Side-chain recognition between a minibinder and a Bacteroidota acetyltransferase-like protein

The target is a Bacteroidota protein similar to galactoside O-acetyltransferase, and the sequence used may represent a single domain.

Target sequence: MVDPFNFLKRVYNKIYTPICKKKMGTCGNNVFITPFDSIMTYESMYVGNNVHIAYHADFVATKSKIIIGDNVVFGPHVSIRGGDHRMNVLGKFITDIGDDNKLPENDQDVVFEGDNWIGMNSTILKGVTIGRGSIVAAGSVVNRSTVPYSIVGGVPAKVLRMRFTPEEIQEHERILYSDI

Starting minibinder, 66 residues: SDDDDLSDEDWMLISLAKTALYMSPTRSREERIKYVEIILAQVEDNDIKNPAALKKIRKIAEEILK

Structure prediction before any mutation:
């Protein structure tokens, strides 16, 4: 039986995907998004080729950039925050600390260097670079950049293992990125 | 040899450092410094205490920063 609500979501996404991609700072080829159920600051997003952003994405950077390289897969329910709220103004409640109190470190770029898999329900915080070939395990909170080809996970995320041996990384890199 | 006493976690961290070194020639100095900072944070987070492992990791970190 066809679910009419799922059909309408697909139609919405088909219509609005081109509109949303046009708002992006850059957008490459073969990029999948679901505007219906996602919150994205498209104007701050710089997206390469062969990128899959699954449903319920929450990608927000109002005073910084979200830079996504080539060949990146995001599972559903991934959150990205390119900024936070200043918390340390003596004598002010959090609700009274406005954007005029922000320090430079409160907004920092988030970068995915490419060949990445970001597991579902993960959160990527301001100033983080996900190194080329790195993988983020599902349910992780990543508050620190990753070395290329590391697999990170947990809250806060730490290295769990390497995707390949160092020798395999060299061969992988040769096959995929060597100029002819 | 000291290598015979290295745990799987020790070798994982050495592998992490070797990977950062392999990638570092194409990176800016700022990026290479960040690699070293990440490596050192992972040594602490994984509670790496073996002196032979720490020596290997430190030597690689010095190479990254050259």
């Amino acid at each position: 039986m066809v679910d009419p609500f799922n059909f309408l979501k697909r139609v919405y996404n088909k219509i609005y995907t081109p509109i949303c991609k046009k708002k992006m700072g850059t957008c490459g080829n073969n990029v999948f998004i679901t505007p219906f159920d996602s919150i994205m600051t498209y104007e701050s997003m710089y997206v390469g080729n062969n990128v899959h952003i699954a449903y319920h994405a929450d990608f927000v950077a109002t005073k910084s950039k979200i830079i996504i390289g080539d060949n990146v897969v995001f599972g559903p329910h991934v959150s990205i925050r390119g900024g936070d709220h200043r918390m340390n103004v003596l004598g002010k409640f959090i609700t009274d600390i406005g954007d005029d109190n922000k320090l430079p470190e409160n907004d920092q770029d988030v970068v995915f260097e490419g060949d990445n898999w970001i597991g579902m329900n993960s959160t990527i915080l301001k100033g983080v670079t996900i190194g080329r070939g790195s993988i983020v395990a599902a349910g992780s909170v990543v508050n620190r950049s990753t070395v290329p080809y590391s697999i990170v996970g947990g809250v806060p995320a730490k290295v769990l293992r390497m995707r390949f041996t160092p020798e395999e990384i060299q061969e992988h890199e040769r096959i995929l990125y060597s100029d002819i | 040899s000291d290598d015979d006493d290295l745990s799987d976690e020790d070798w994982m961290l050495i592998s992490l450092a070797k990977t950062a070194l392999y990638m570092s020639p194409t990176r800016s100095r700022e990026e290479r410094i960040k690699y070293v900072e990440i490596i050192l944070a992972q040594v602490e987070d994984n509670d790496i205490k073996n002196p032979a492992a720490l020596k290997k990791i430190r030597k690689i970190a010095e190479e990254i920063l050259k």

The site has a nonpolar middle, made of target V147, P148, Y149, V159, M162 and I169, bordered by charged residues such as E113, R144, K158 and E173. The starting binder covers it with two helices, the first presenting M12, L16, T19, A20, Y22 and M23, and the second Y35, I38, A41, Q42 and D45. Throughout, residues numbered above 100 belong to the target and the rest to the binder.

All structures and binding effects described here are computed predictions, not experimental observations. Each step alters the working design, meaning the best design up to that point.

1. L16→M/A20→I sharply decreases predicted affinity. In the starting design, binder L16 rests against target V147 and M162, and A20 also meets V147. The variant cannot be placed reliably on the target. Crowding around V147 is a plausible cause, although this step does not separate the two substitutions. Both are discarded.

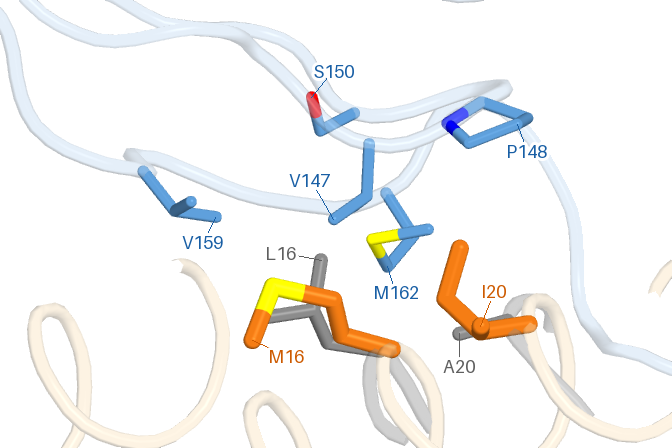
Binder L16→M/A20→I beside target V147, P148 and M162, with old side chains in gray, new ones in orange and target residues in blue. These views use one predicted model apiece and draw its polar contacts as dashes; the text goes by what most predictions agree on, which may be fewer bonds.

2. With L13→I, the design is expected to be a weaker binder. L13, on the first helix, only grazes target V159, and isoleucine makes no lasting contact. Farther along, binder T19 loses target Y149. Branching closer to the backbone may shift the seating of the helix. Leucine stays.

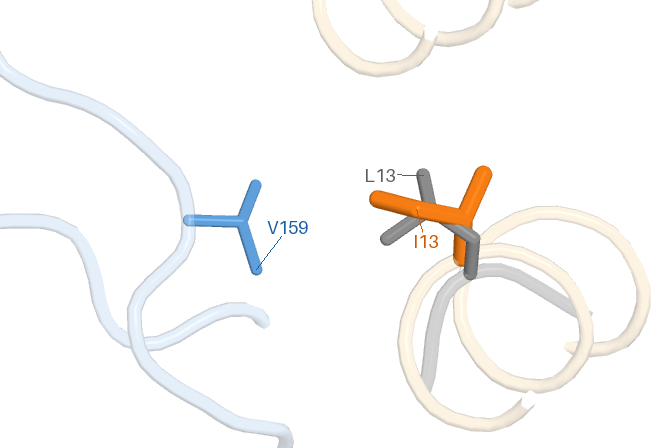
Binder L13→I shown with target V159.

3. T19→L/E31→Q/Y35→L causes a large decrease in predicted affinity and is dropped. Binder T19 originally fits among target Y149, M162 and I169, while Y35 covers P148. Glutamine at 31 would remove a negative charge near target E113, yet no dependable binding arrangement emerges. Disturbed packing at 19 or 35 may outweigh any electrostatic relief.

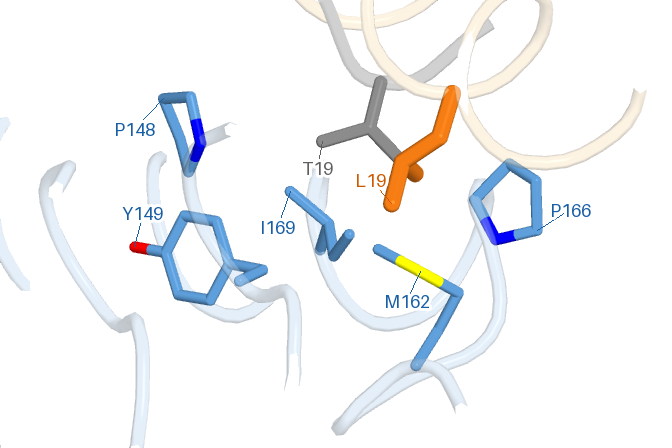
Binder T19→L among target Y149, M162 and I169.

4. L16→K is expected to give a much weaker binder. The leucine contacts with target V147 and M162 give way to a complex with no well-defined geometry. Lysine would bring a charge onto a nonpolar surface, probably at a high cost in lost hydration. L16 is retained.

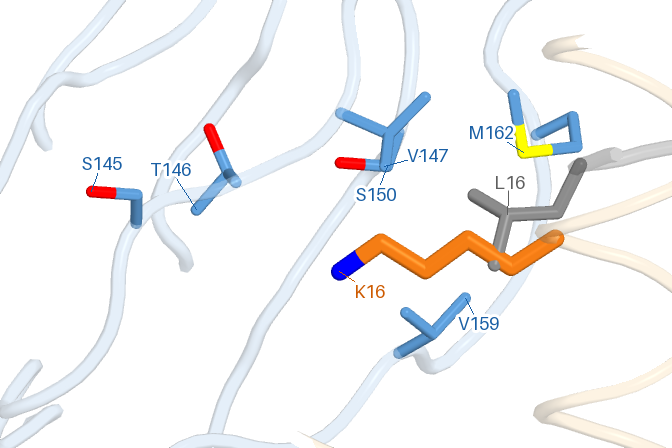
Binder L16→K near target V147, S150, V159 and M162.

5. Predicted affinity falls steeply with A20→L/Q42→W. Binder A20 lies against target V147, while Q42 lies along K158 and V159 and hydrogen-bonds to the V159 backbone. With both enlarged, the binder's placement becomes uncertain. Excess bulk or loss of the hydrogen bond could be responsible, and neither substitution is kept.

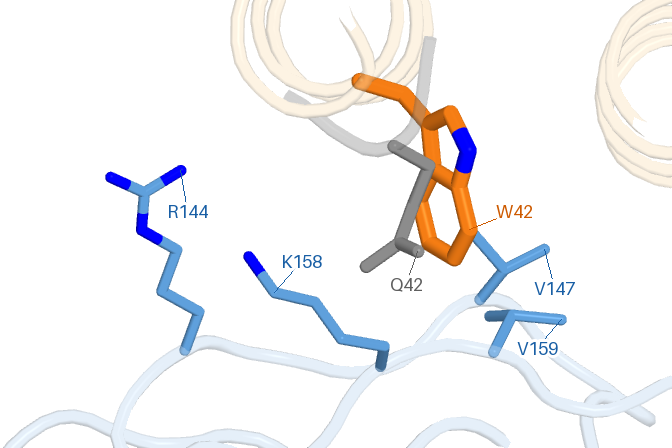
Binder Q42→W with target R144, K158 and V159.

6. Y22→Q/Q42→D/D45→Y decreases predicted affinity. Binder Y22 lies across target I169, Q170 and E173, whereas glutamine turns to P166 and hydrogen-bonds to its backbone. D42 preserves the backbone bond to V159 but leaves K158. Y45 trades a salt bridge with R144 for packing against R144, P156 and K158. Binder K18, T19 and M23 also lose contacts, so the cost cannot be assigned to one position. The set is rejected.

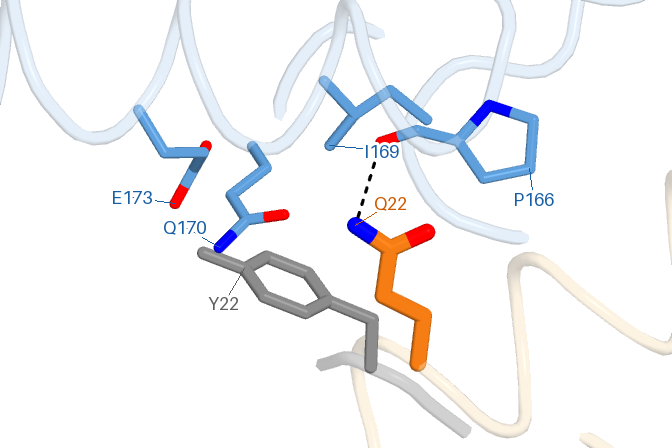
Binder Y22→Q facing target P166, I169, Q170 and E173.

7. A far weaker binder is expected from L16→I/Y22→N, and the working design stands. No reliable complex is modelled. Isoleucine is nonpolar like leucine, but its shape may not suit target V147 and M162, while asparagine lacks the broad ring that Y22 lays on the target helix. Either change could account for the result.

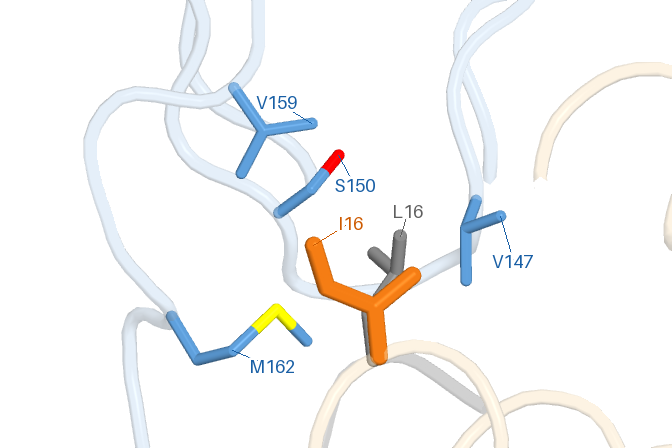
Binder L16→I alongside target V147, V159 and M162.

8. Q42→L alone greatly decreases predicted affinity. Leucine still touches target V159, but it cannot hydrogen-bond to that backbone and no longer meets K158. Binder M12, I38 and A41 also lose target L160, T146 and R144, respectively. This suggests that a polar group at 42 helps seat both helices. Leucine is not adopted.

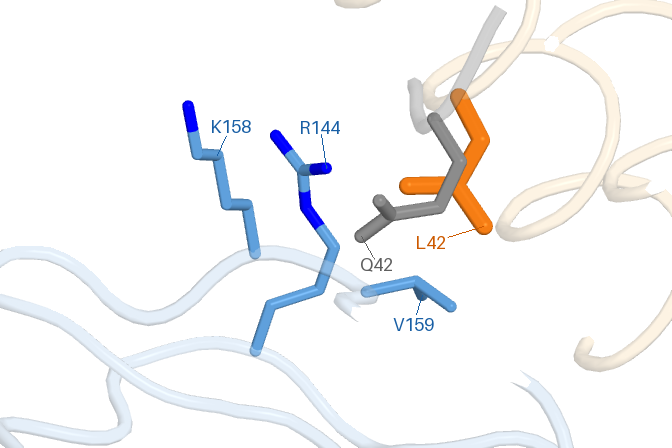
Binder Q42→L next to target R144, K158 and V159.

9. After R27→G/I39→P, predicted affinity is much lower. Glycine removes the salt bridge from the binder's loop to target E113. P39 meets V147 more fully than I39 does, but proline lacks the backbone NH of a regular helix and may distort the second one. Binder M12 also loses target L160. Both substitutions are set aside.

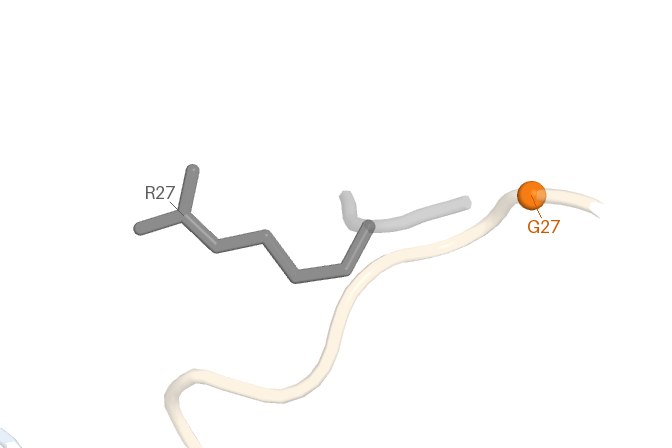
Binder R27→G, with the old binder laid onto the new pose and no target residue near enough to draw.

10. I39→S/A41→W/N46→W is expected to weaken binding severely. Serine gives up a marginal contact with target V147. W41 extends from R144 to K158, and W46 leans on V159, which N46 only brushes. However, binder D45 loses its salt bridge with R144, and T19 loses Y149. The added aromatic surface apparently does not repay these losses, and the working design is unchanged.

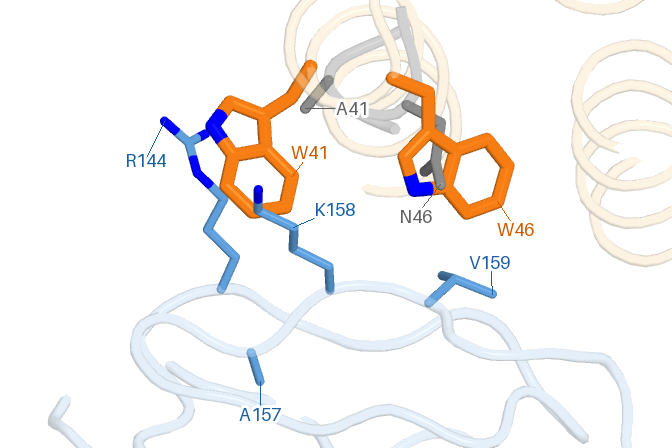
Binder A41→W/N46→W around target R144, K158 and V159.

11. A large decrease in predicted affinity follows L16→P/E31→A. Alanine would remove the like charge near target E113, but the binder finds no convincing position. Proline is the likelier cause, since it both removes the leucine covering V147 and M162 and tends to break helices. The pair is discarded.

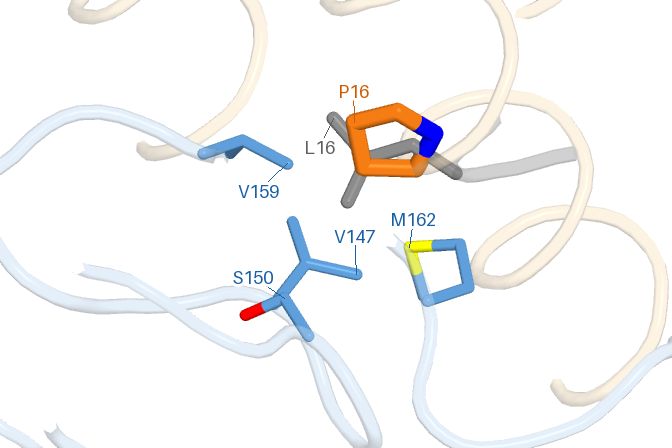
Binder L16→P with target V147, S150 and M162.

12. A20→I, now on its own, is expected to make a much weaker binder. The alanine contact with target V147 is replaced by no trustworthy binding mode, as in steps 1 and 5. Enlargement to isoleucine is thus sufficient for the loss, probably because the helix passes too close to V147 to admit it. A20 remains.

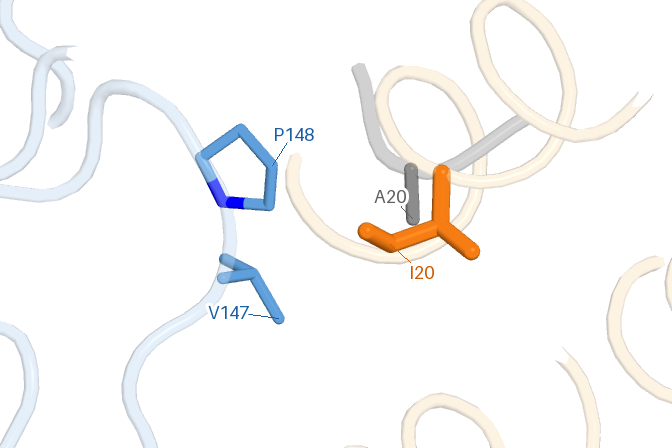
Binder A20→I opposite target V147 and P148.

13. M23→F/Y35→R increases predicted affinity. F23 keeps methionine's contacts with target P148 and E173 and adds Y149 and I169, whereas R35 only skims the P148 surface that tyrosine covers. Binder T19 shifts from Y149 to V147, Y22 leaves E173, and E31 is no longer close to E113. The flat phenyl ring plausibly suits this proline and tyrosine patch, though its effect is not isolated. Both substitutions enter the working design.

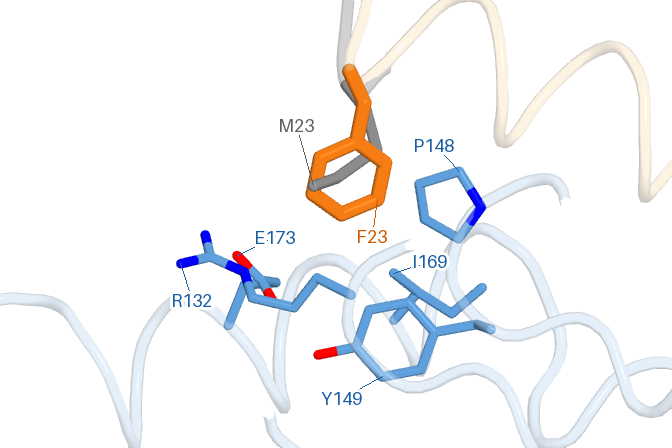
Binder M23→F among target P148, Y149, I169 and E173.

14. With M12→V/S15→N/Q42→D, the design is expected to be a stronger binder. V12 holds target V159 and R161 but releases L160, N15 touches P166 as serine does, and binder L13 settles onto V159. D42 gives up K158, keeps the V159 backbone bond and gains a salt bridge with R144. That bridge may help, but the same aspartate lacks it in step 6, so its value seems to depend on context. All three are carried forward.

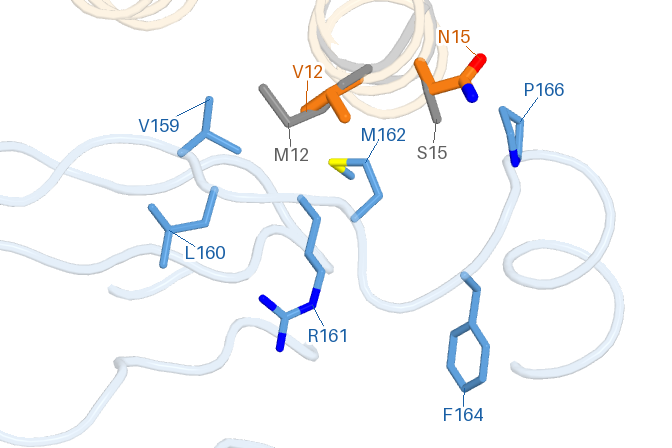
Binder M12→V/S15→N beside target V159, L160, R161 and P166.

15. D2→E sharply decreases predicted affinity. This position lies in a loop at the binder's amino terminus, and neither acid makes a persistent contact with the target. The contacts do not explain the result. D2 is kept.

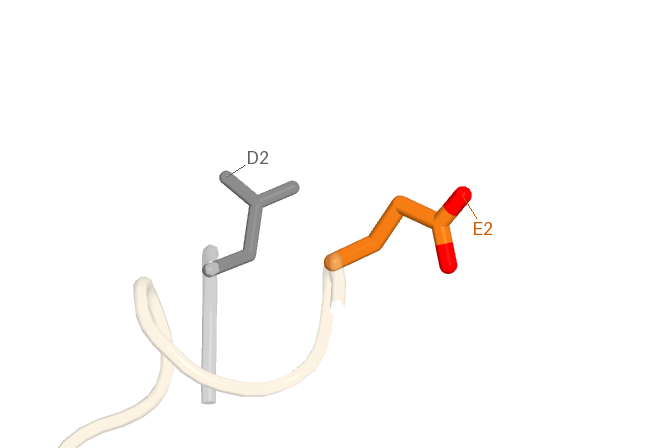
Binder D2→E, with no target residue close enough to be shown.

16. Predicted affinity increases with R35→Y, which restores the starting residue. Arginine by now rests on target P148, and tyrosine does too, but binder I38 gains contact with T146 and V147. An aromatic face against proline may seat the second helix better. The result also suggests that F23 supplies the gain in step 13. Y35 joins the working design.

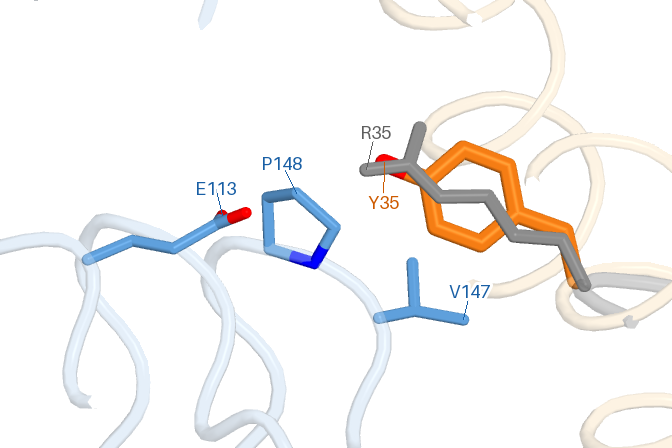
Binder R35→Y near target E113, V147 and P148.

17. L13→K/I38→V is expected to yield a far weaker binder. Lysine abandons the leucine contact with target V159, and the shorter valine keeps V147 but loses S145 and T146. Binder V12 also parts from V159, A41 and D42 lose their interactions with R144, and E31 again approaches E113. Reduced nonpolar contact may loosen both helices, though the individual shares are unknown. Neither substitution is kept.

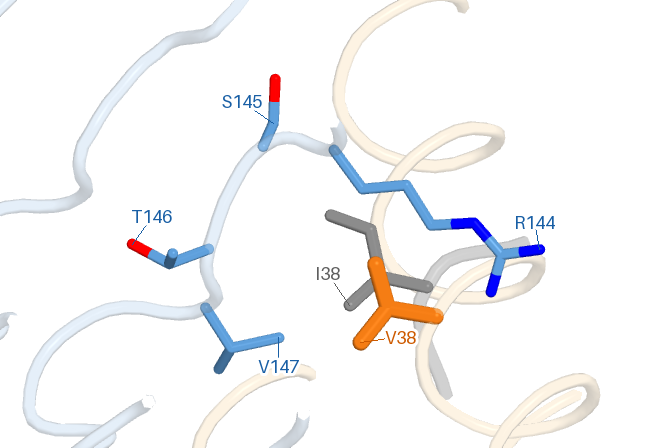
Binder I38→V alongside target S145, T146 and V147.

The best design overall is the one from step 16. It carries M12→V/S15→N/M23→F/Q42→D, and its predicted affinity is far higher than that of the starting design, with a confidently modelled interface.

Final sequence: SDDDDLSDEDWVLINLAKTALYFSPTRSREERIKYVEIILADVEDNDIKNPAALKKIRKIAEEILK

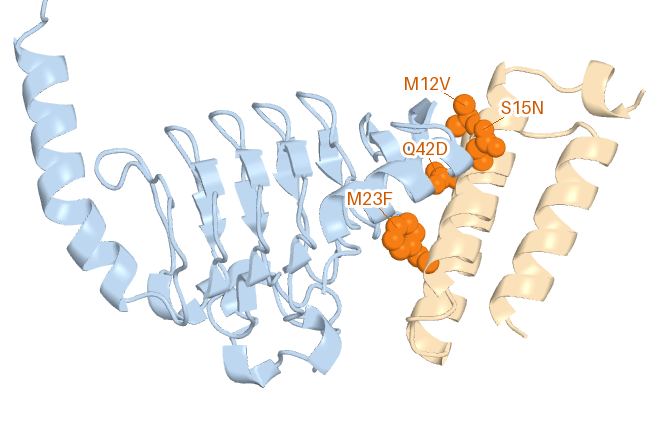
The whole final complex, with the target in pale blue, the binder in pale orange and side chains that differ from the start as orange spheres.

The predictions favor a close nonpolar fit around target V147, V159 and M162. On the binder's first helix, this means leucine at 13 and 16, a small alanine at 20, and threonine at 19. Aromatic rings are preferred at 23 and 35, where both meet target P148 and F23 extends to Y149 and I169. Isoleucine at 38 spans the target loop from S145 to V147. Binder V12 and N15 are compatible with this fit, although their separate contributions are unknown.

At the rim, the predictions favor complementary polar groups. Binder position 42 does best with a side chain that hydrogen-bonds to the backbone of target V159, and aspartate there can join D45 in pairing with target R144. Binder R27 supplies the opposite charge for target E113, while N46 also bonds to the V159 backbone in the final model.

The clearest changes to avoid are a charge at binder position 16, added bulk at 20 and a purely nonpolar side chain at 42. Prolines within the helices, tryptophans at the rim and loss of the salt bridges also accompany lower predicted affinity, though only in combined substitutions.